Mutations in a nanobody designed against an ArsR-type protein

The target was an HTH arsR-type domain-containing protein from Actinomycetota.

Target sequence: MTCCRPAVRELSAEQAEAHAAVLKALADPMRLRLLSHLAAQDCAAVCSCDLVDRLGISQPTVSHHIKRLVDAGLVTREKRGRWAHYTVVPEAFAPLREVLSFG

Starting nanobody, numbered sequentially along the chain: DVQLVESGGGLVQAGGSLRLSCAASGFTVSKNNMYWGRQAPGKGREWVSGINPRGGITYYASSVKGRFTISRDNAKNTLYLQMNNLKPEDTALYYCATNAGDDNDGPQPTLYWGQGTQVTVSS

A model of the two together, with the target as the first chain:
């Protein structure tokens, strides 16, 4: 049996660039920790206050990392009163799973 | 001001098709991820589909994959959802959404929703 049959067609240059941008947004230990924490809340909305306390990092540092994830389309941000709330978009990860699916 | 105005909903029989449109304005549409969400009666809102700024990457909820197609026309600042082989379970208020902001280093982008367009699928 072959162990490698790509699930997707050959990527165009534009598609490769877009997938690379998403992968770059994920390629950071703190952003992976943020993402895993958000996912551990069953993808429910998590306020920025919880992230600061949980990860032991400053509010500006949380904001920086979250912006990278939002710009990549992996997380949404919603203002609720004085706090921002974040949720994961699980379906946004499906294209990456397909591109990385070998066998 | 960010504006998202959906249209194209209606009543259709099971197996039928509809095409939803979302006219977007008040932000740089071509630089933003765009989404469709829906809310069925008595249920929470769920994501249906998403598309990256240039349109080359799309994703779908498993319940609609293979039947729905998201697309965008950045020249017209319009997002589309082609819905084929509709089922009664697809009955919902359908919303266009984006995380939009005009700030590179200031206030974070925030999630905006349109008012929604009703899709009703009869059996």

All structures were computed, and each effect on binding was a prediction from the modelled interface, not a measurement.

The first variant changed leucine 111 to glutamine in the nanobody's CDR3. The leucine lay against target Thr76 and Glu78 and shared a main-chain hydrogen bond with Arg77. The prediction: probably a far worse binder than the starting design, which remained the template. No reliable pose emerged. Glutamine could make the same backbone bond, so the loss of nonpolar packing was the likelier cause.

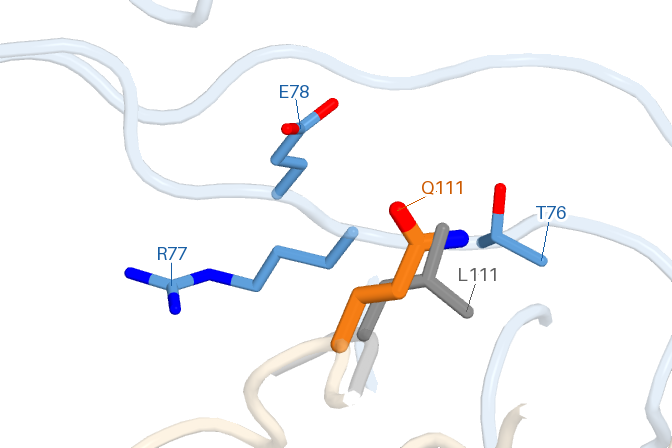
Leucine 111 to glutamine, with the old side chain gray, the new one orange, and target Thr76, Arg77 and Glu78 blue. The close-ups each come from a single predicted structure, whose polar contacts are dashed; the text counts only contacts that most of the models share.

Tyrosine 35 to tryptophan in CDR1 came with asparagine 99 to phenylalanine in CDR3. Tyr35 grazed target Gly73, while Asn99 touched Val70 and Thr76 and hydrogen-bonded to the Arg77 backbone. The pair was likely a large setback for predicted binding. The nanobody could not be placed with confidence; either larger ring might have crowded the interface.

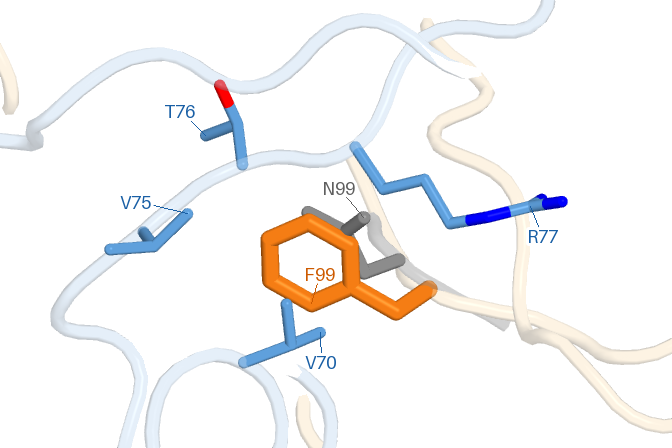
Asparagine 99 to phenylalanine, with target Val70, Thr76 and Arg77.

Threonine 58 to leucine altered a CDR2 residue that only brushed target Pro95. It seemed that this mutation, placed in the template, was strongly unfavorable to modelled binding. It gave no dependable pose, and so slight an original contact did not explain the loss.

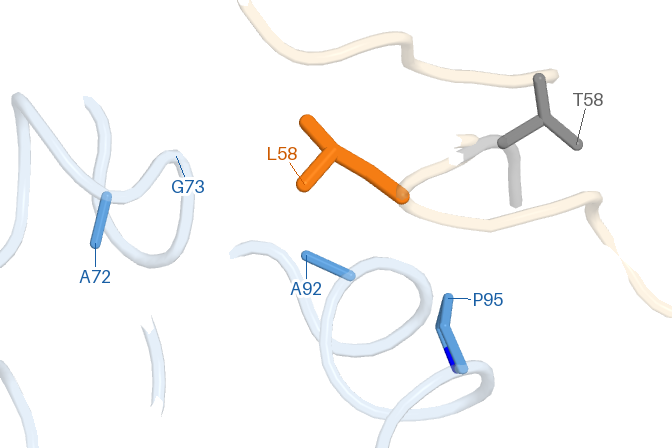
Threonine 58 to leucine, laid onto the template's pose near target Ala92 and Pro95.

Also in CDR2, asparagine 52 to glutamine lengthened a side chain that just reached target Ala18. The computed result was probably a better binder, and it became the template. Gln52 lightly touched target Ala18, Val22 and Pro95. Binder Asn33 gained packing against target Gly73, and Tyr35 a hydrogen bond to that glycine's backbone, while binder Trp47 and Ile57 lost contact with Thr76 and Ala18, respectively. The extra methylene may have reseated the nanobody slightly.

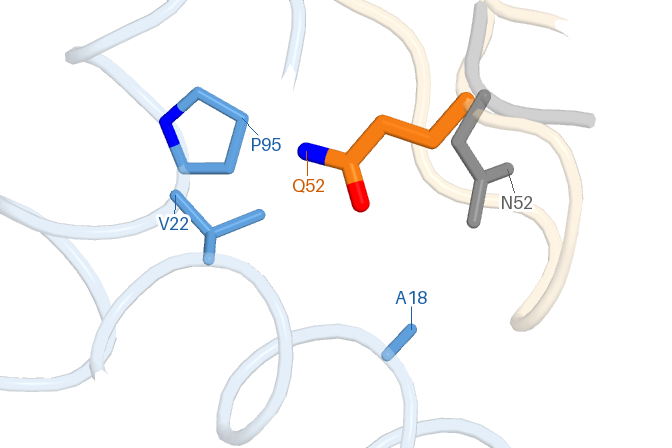
Asparagine 52 to glutamine, with target Ala18, Val22 and Pro95.

The next variant combined tyrosine 59 to isoleucine in CDR2 with leucine 111 to histidine. Tyr59 rested on Glu91, Ala92 and Pro95 of a target helix, and Leu111 on the target strand from Thr76 to Glu78. Together they were predicted to be a major setback. No trustworthy complex formed, perhaps because two packing sites were disturbed, though neither mutation could be singled out.

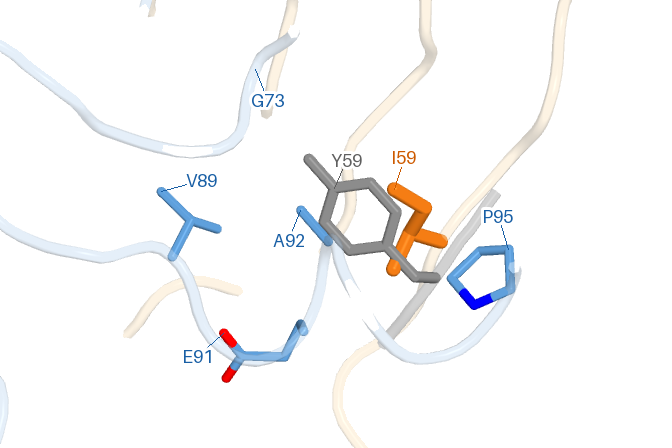
Tyrosine 59 to isoleucine, with target Val89, Glu91, Ala92 and Pro95.

Tyrosine 59 to arginine, on its own, replaced the same ring over target Glu91, Ala92 and Pro95. In the template, it appeared highly unfavorable to predicted binding. The pose became uncertain. Although arginine could in principle pair with Glu91, a flexible, charged chain was presumably a poor substitute for a ring lying on alanine and proline.

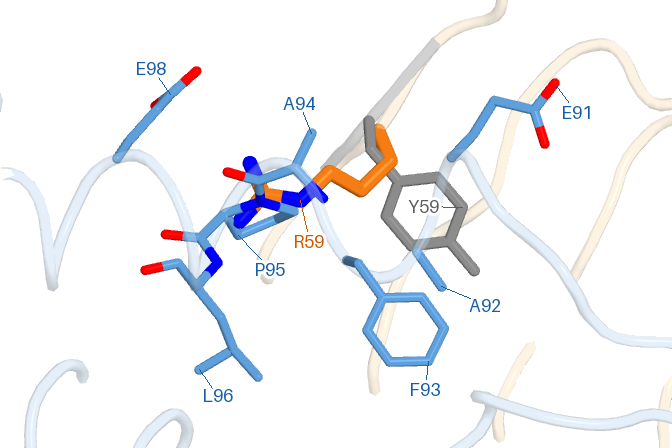
Tyrosine 59 to arginine, overlaid on the template's pose beside target Glu91, Ala92, Pro95 and Glu98.

Glutamine 108 to glutamate put a charge on a CDR3 residue that leaned against target Ser63 and Arg77. The prediction: probably a neutral change, and it was not kept. Glu108 retained both contacts and added a hydrogen bond to Ser63 and a salt bridge to Arg77, while binder Tyr35 reached target Thr76. The cost of stripping water from the carboxylate may have cancelled these gains.

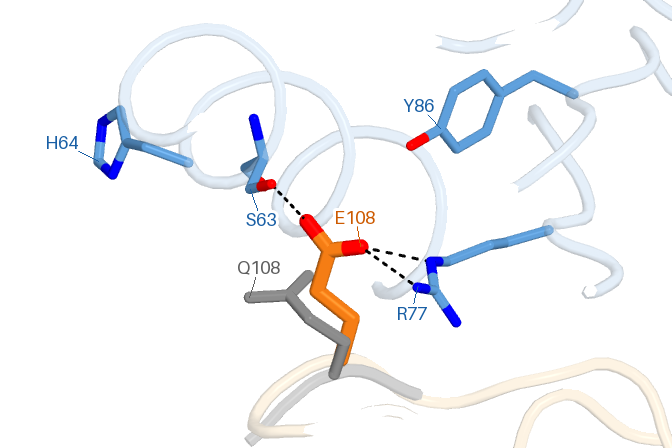
Glutamine 108 to glutamate, with target Ser63, His64, Arg77 and Tyr86.

Glycine 55 to histidine added a side chain where the CDR2 backbone hydrogen-bonded to target Glu14. This was likely a wash for modelled binding, and the template stood. His55 lay against target Glu14 and Ala18 without the backbone bond, plausibly an even trade. Elsewhere, binder Tyr35 met target Thr76, and binder Trp113 hydrogen-bonded to Glu78.

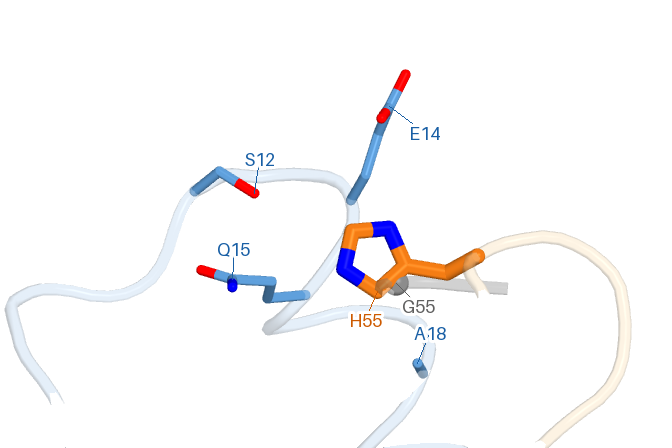
Glycine 55 to histidine, with target Glu14, Gln15 and Ala18.

Asparagine 99 to leucine was then paired with glutamine 108 to glutamate. Asn99 contacted target Val70, Thr76 and the Arg77 backbone, and Gln108 touched Ser63 and Arg77. The combination seemed very unfavorable to computed binding, and it yielded no convincing pose. Since Glu108 alone had been neutral in this template, suspicion fell on Leu99, whose bulkier side chain could not hydrogen-bond.

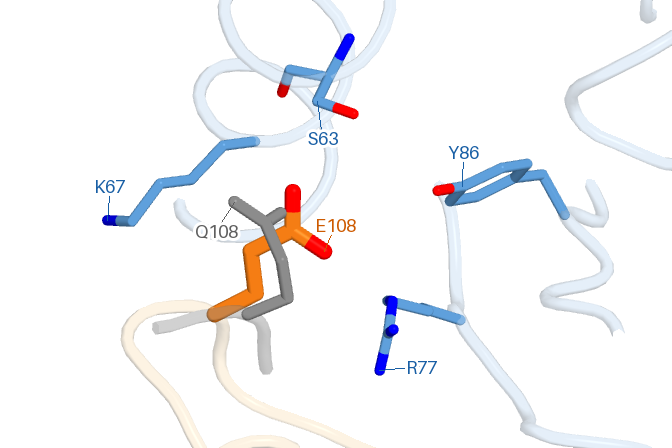
Glutamine 108 to glutamate, with target Ser63, Lys67, Arg77 and Tyr86.

Isoleucine 57 to leucine and tyrosine 59 to methionine came together in CDR2. Ile57 touched target Gln15, His19 and Pro95, and Tyr59 covered Glu91, Ala92 and the same proline. The modelled result was probably a much worse binder. With no reliable pose, blame could not be divided, although every variant lacking the Tyr59 ring had so far fared similarly.

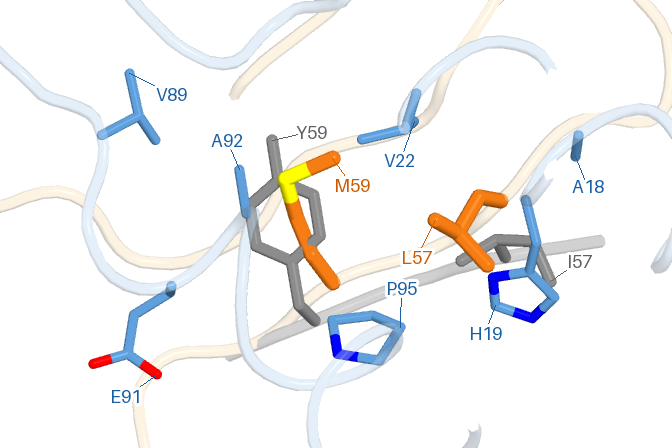
Isoleucine 57 to leucine and tyrosine 59 to methionine, with target His19, Glu91, Ala92 and Pro95.

Glycine 101 to proline and aspartate 103 to glutamate changed two CDR3 residues that had no persistent contact with the target. The pair was likely an improvement in predicted binding, and both entered the template. Neither new residue made steady contact, but binder Asp105 gained a salt bridge to target Arg77, and Thr110 a hydrogen bond to that arginine's backbone. Framework Trp47 also regained target Thr76. Proline may have stiffened the loop in a useful shape, though the two mutations were not tested separately.

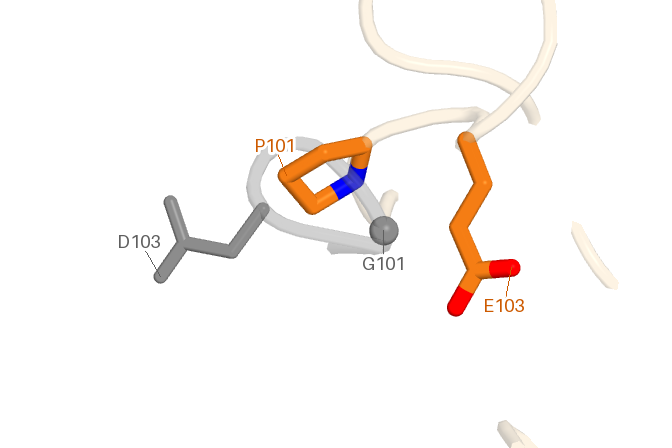
Glycine 101 to proline and aspartate 103 to glutamate, with no target residue near enough to draw.

Tyrosine 59 to lysine exchanged the ring on target Glu91, Ala92 and Pro95 for an aliphatic amine. Placed in the new template, it seemed strongly unfavorable to predicted binding. As with arginine, no confident placement was found, suggesting that positive charge near Glu91 could not replace the ring's broad surface.

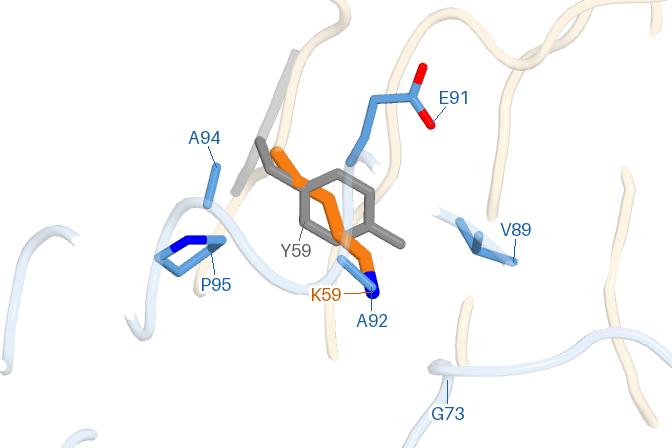
Tyrosine 59 to lysine, with target Val89, Glu91, Ala92 and Pro95.

Asparagine 99 to serine shortened a residue that, in this template, packed only against target Val70. The prediction: probably a better binder, and serine was carried forward. Ser99 scarcely reached Val70 and no new contact appeared, so contacts did not explain the gain. A small polar group may simply have fitted more easily at the base of CDR3.

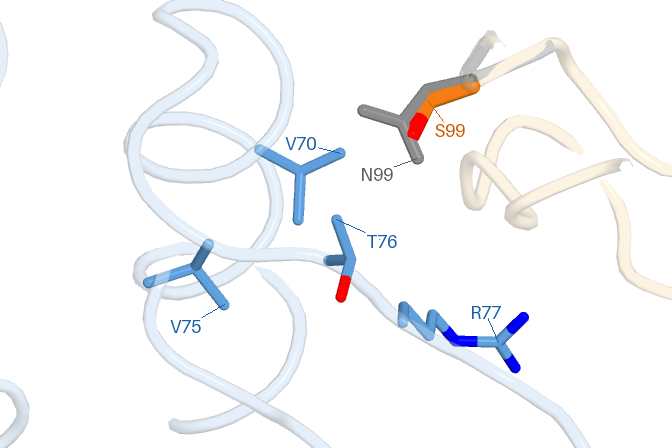
Asparagine 99 to serine, with target Val70, Thr76 and Arg77.

Isoleucine 57 to leucine was next tried alone, at the site touching target Gln15, His19 and Pro95. It was likely a setback for modelled binding. Leu57 kept His19 and picked up Ala18 but lost Gln15 and Pro95. Moving the branch point apparently stopped the side chain from bridging two target helices.

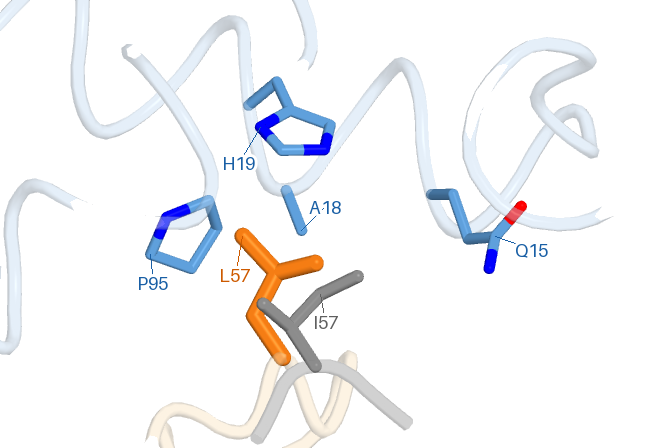
Isoleucine 57 to leucine, with target Gln15, Ala18, His19 and Pro95.

Tyrosine 59 to asparagine put a short amide where the ring met target Glu91, Ala92 and Pro95. In the template, it appeared unfavorable to computed binding. Asn59 still touched all three residues, but presumably covered less of them. The loss was milder than with arginine or lysine, although the templates differed.

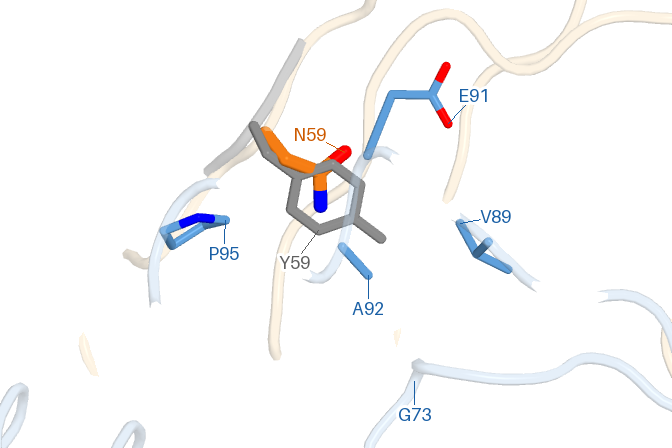
Tyrosine 59 to asparagine, with target Glu91, Ala92 and Pro95.

Serine 99 to valine placed a branched, nonpolar group where serine had skimmed target Val70. The computed result was probably a worse binder. Val99 made fuller contact with Val70, so more packing was evidently not enough; added bulk or the loss of the hydroxyl could have been responsible.

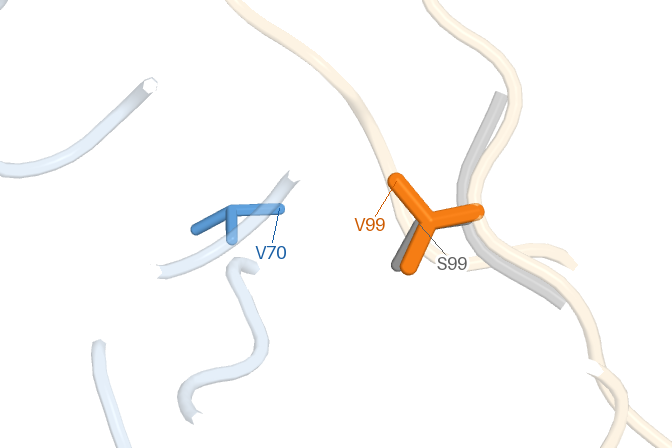
Serine 99 to valine, with target Val70.

Aspartate 102 to serine removed a CDR3 charge in glancing contact with target Lys79. It was predicted to be a wash and was not retained. Ser102 had no lasting contact with the target, suggesting that the aspartate had contributed little.

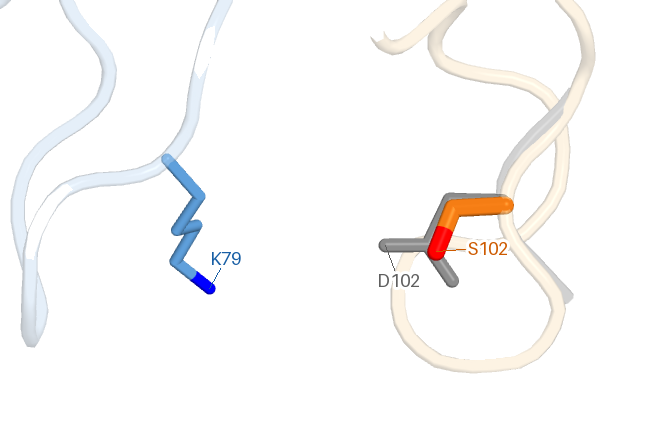
Aspartate 102 to serine, with target Lys79.

Threonine 110 to serine took a methyl group from a CDR3 residue hydrogen-bonded to target Arg77. It seemed inconsequential for predicted binding, and the template kept threonine. Ser110 preserved the hydrogen bond, so the methyl was probably dispensable.

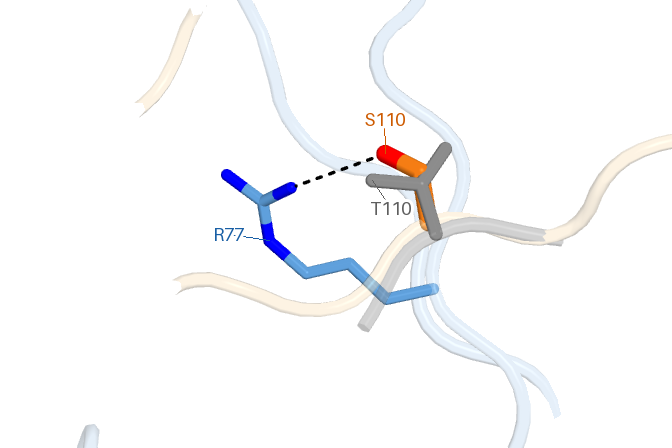
Threonine 110 to serine, with target Arg77.

The best design overall carried asparagine 52 to glutamine, asparagine 99 to serine, glycine 101 to proline and aspartate 103 to glutamate. Its predicted binding ranked far above that of the start, though its modelled interface was only moderately confident.

Final sequence: DVQLVESGGGLVQAGGSLRLSCAASGFTVSKNNMYWGRQAPGKGREWVSGIQPRGGITYYASSVKGRFTISRDNAKNTLYLQMNNLKPEDTALYYCATSAPDENDGPQPTLYWGQGTQVTVSS

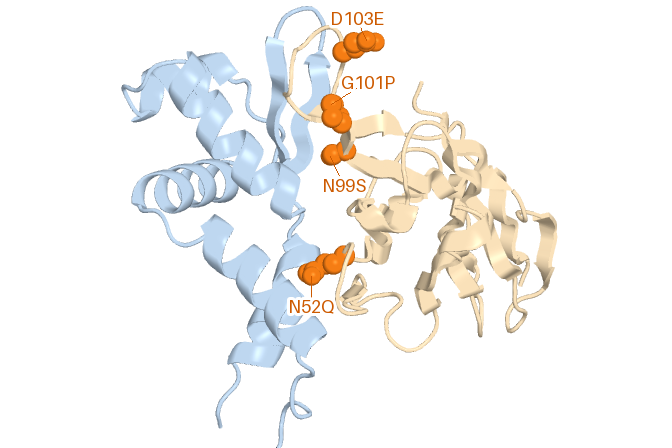
The whole final complex, with the target pale blue, the nanobody pale orange, and side chains that differ from the start as orange spheres.

The predictions favored a binder that held two patches of this target. On the helical patch, they preferred tyrosine at binder position 59, over target Glu91, Ala92 and Pro95, and isoleucine at 57, spanning Gln15, His19 and Pro95. Glutamine did better than asparagine at 52, and threonine far better than leucine at 58. Framework Lys65 formed a salt bridge with target Glu98, while binder Asn33, Tyr35 and Trp47 between them covered target Asp71, Gly73, Thr76 and Val89; none of these four binder residues was varied alone.

Around target Arg77, the predictions favored a nonpolar leucine at binder position 111, paired backbone to backbone with the strand. Binder Asp105, Gln108 and Thr110 surrounded the arginine, Pro109 lay on target Lys67 and Val70, and Trp113 hydrogen-bonded to target Glu78. Position 99 did best with a small, polar serine, and Pro101 and Glu103 helped as a pair, perhaps through loop shape.

The changes to avoid, by these predictions, were removing the ring at 59, altering the branching at 57, making 111 polar and putting larger hydrophobic residues at 99. New side-chain contacts at 55 and 108 brought no expected gain in binding.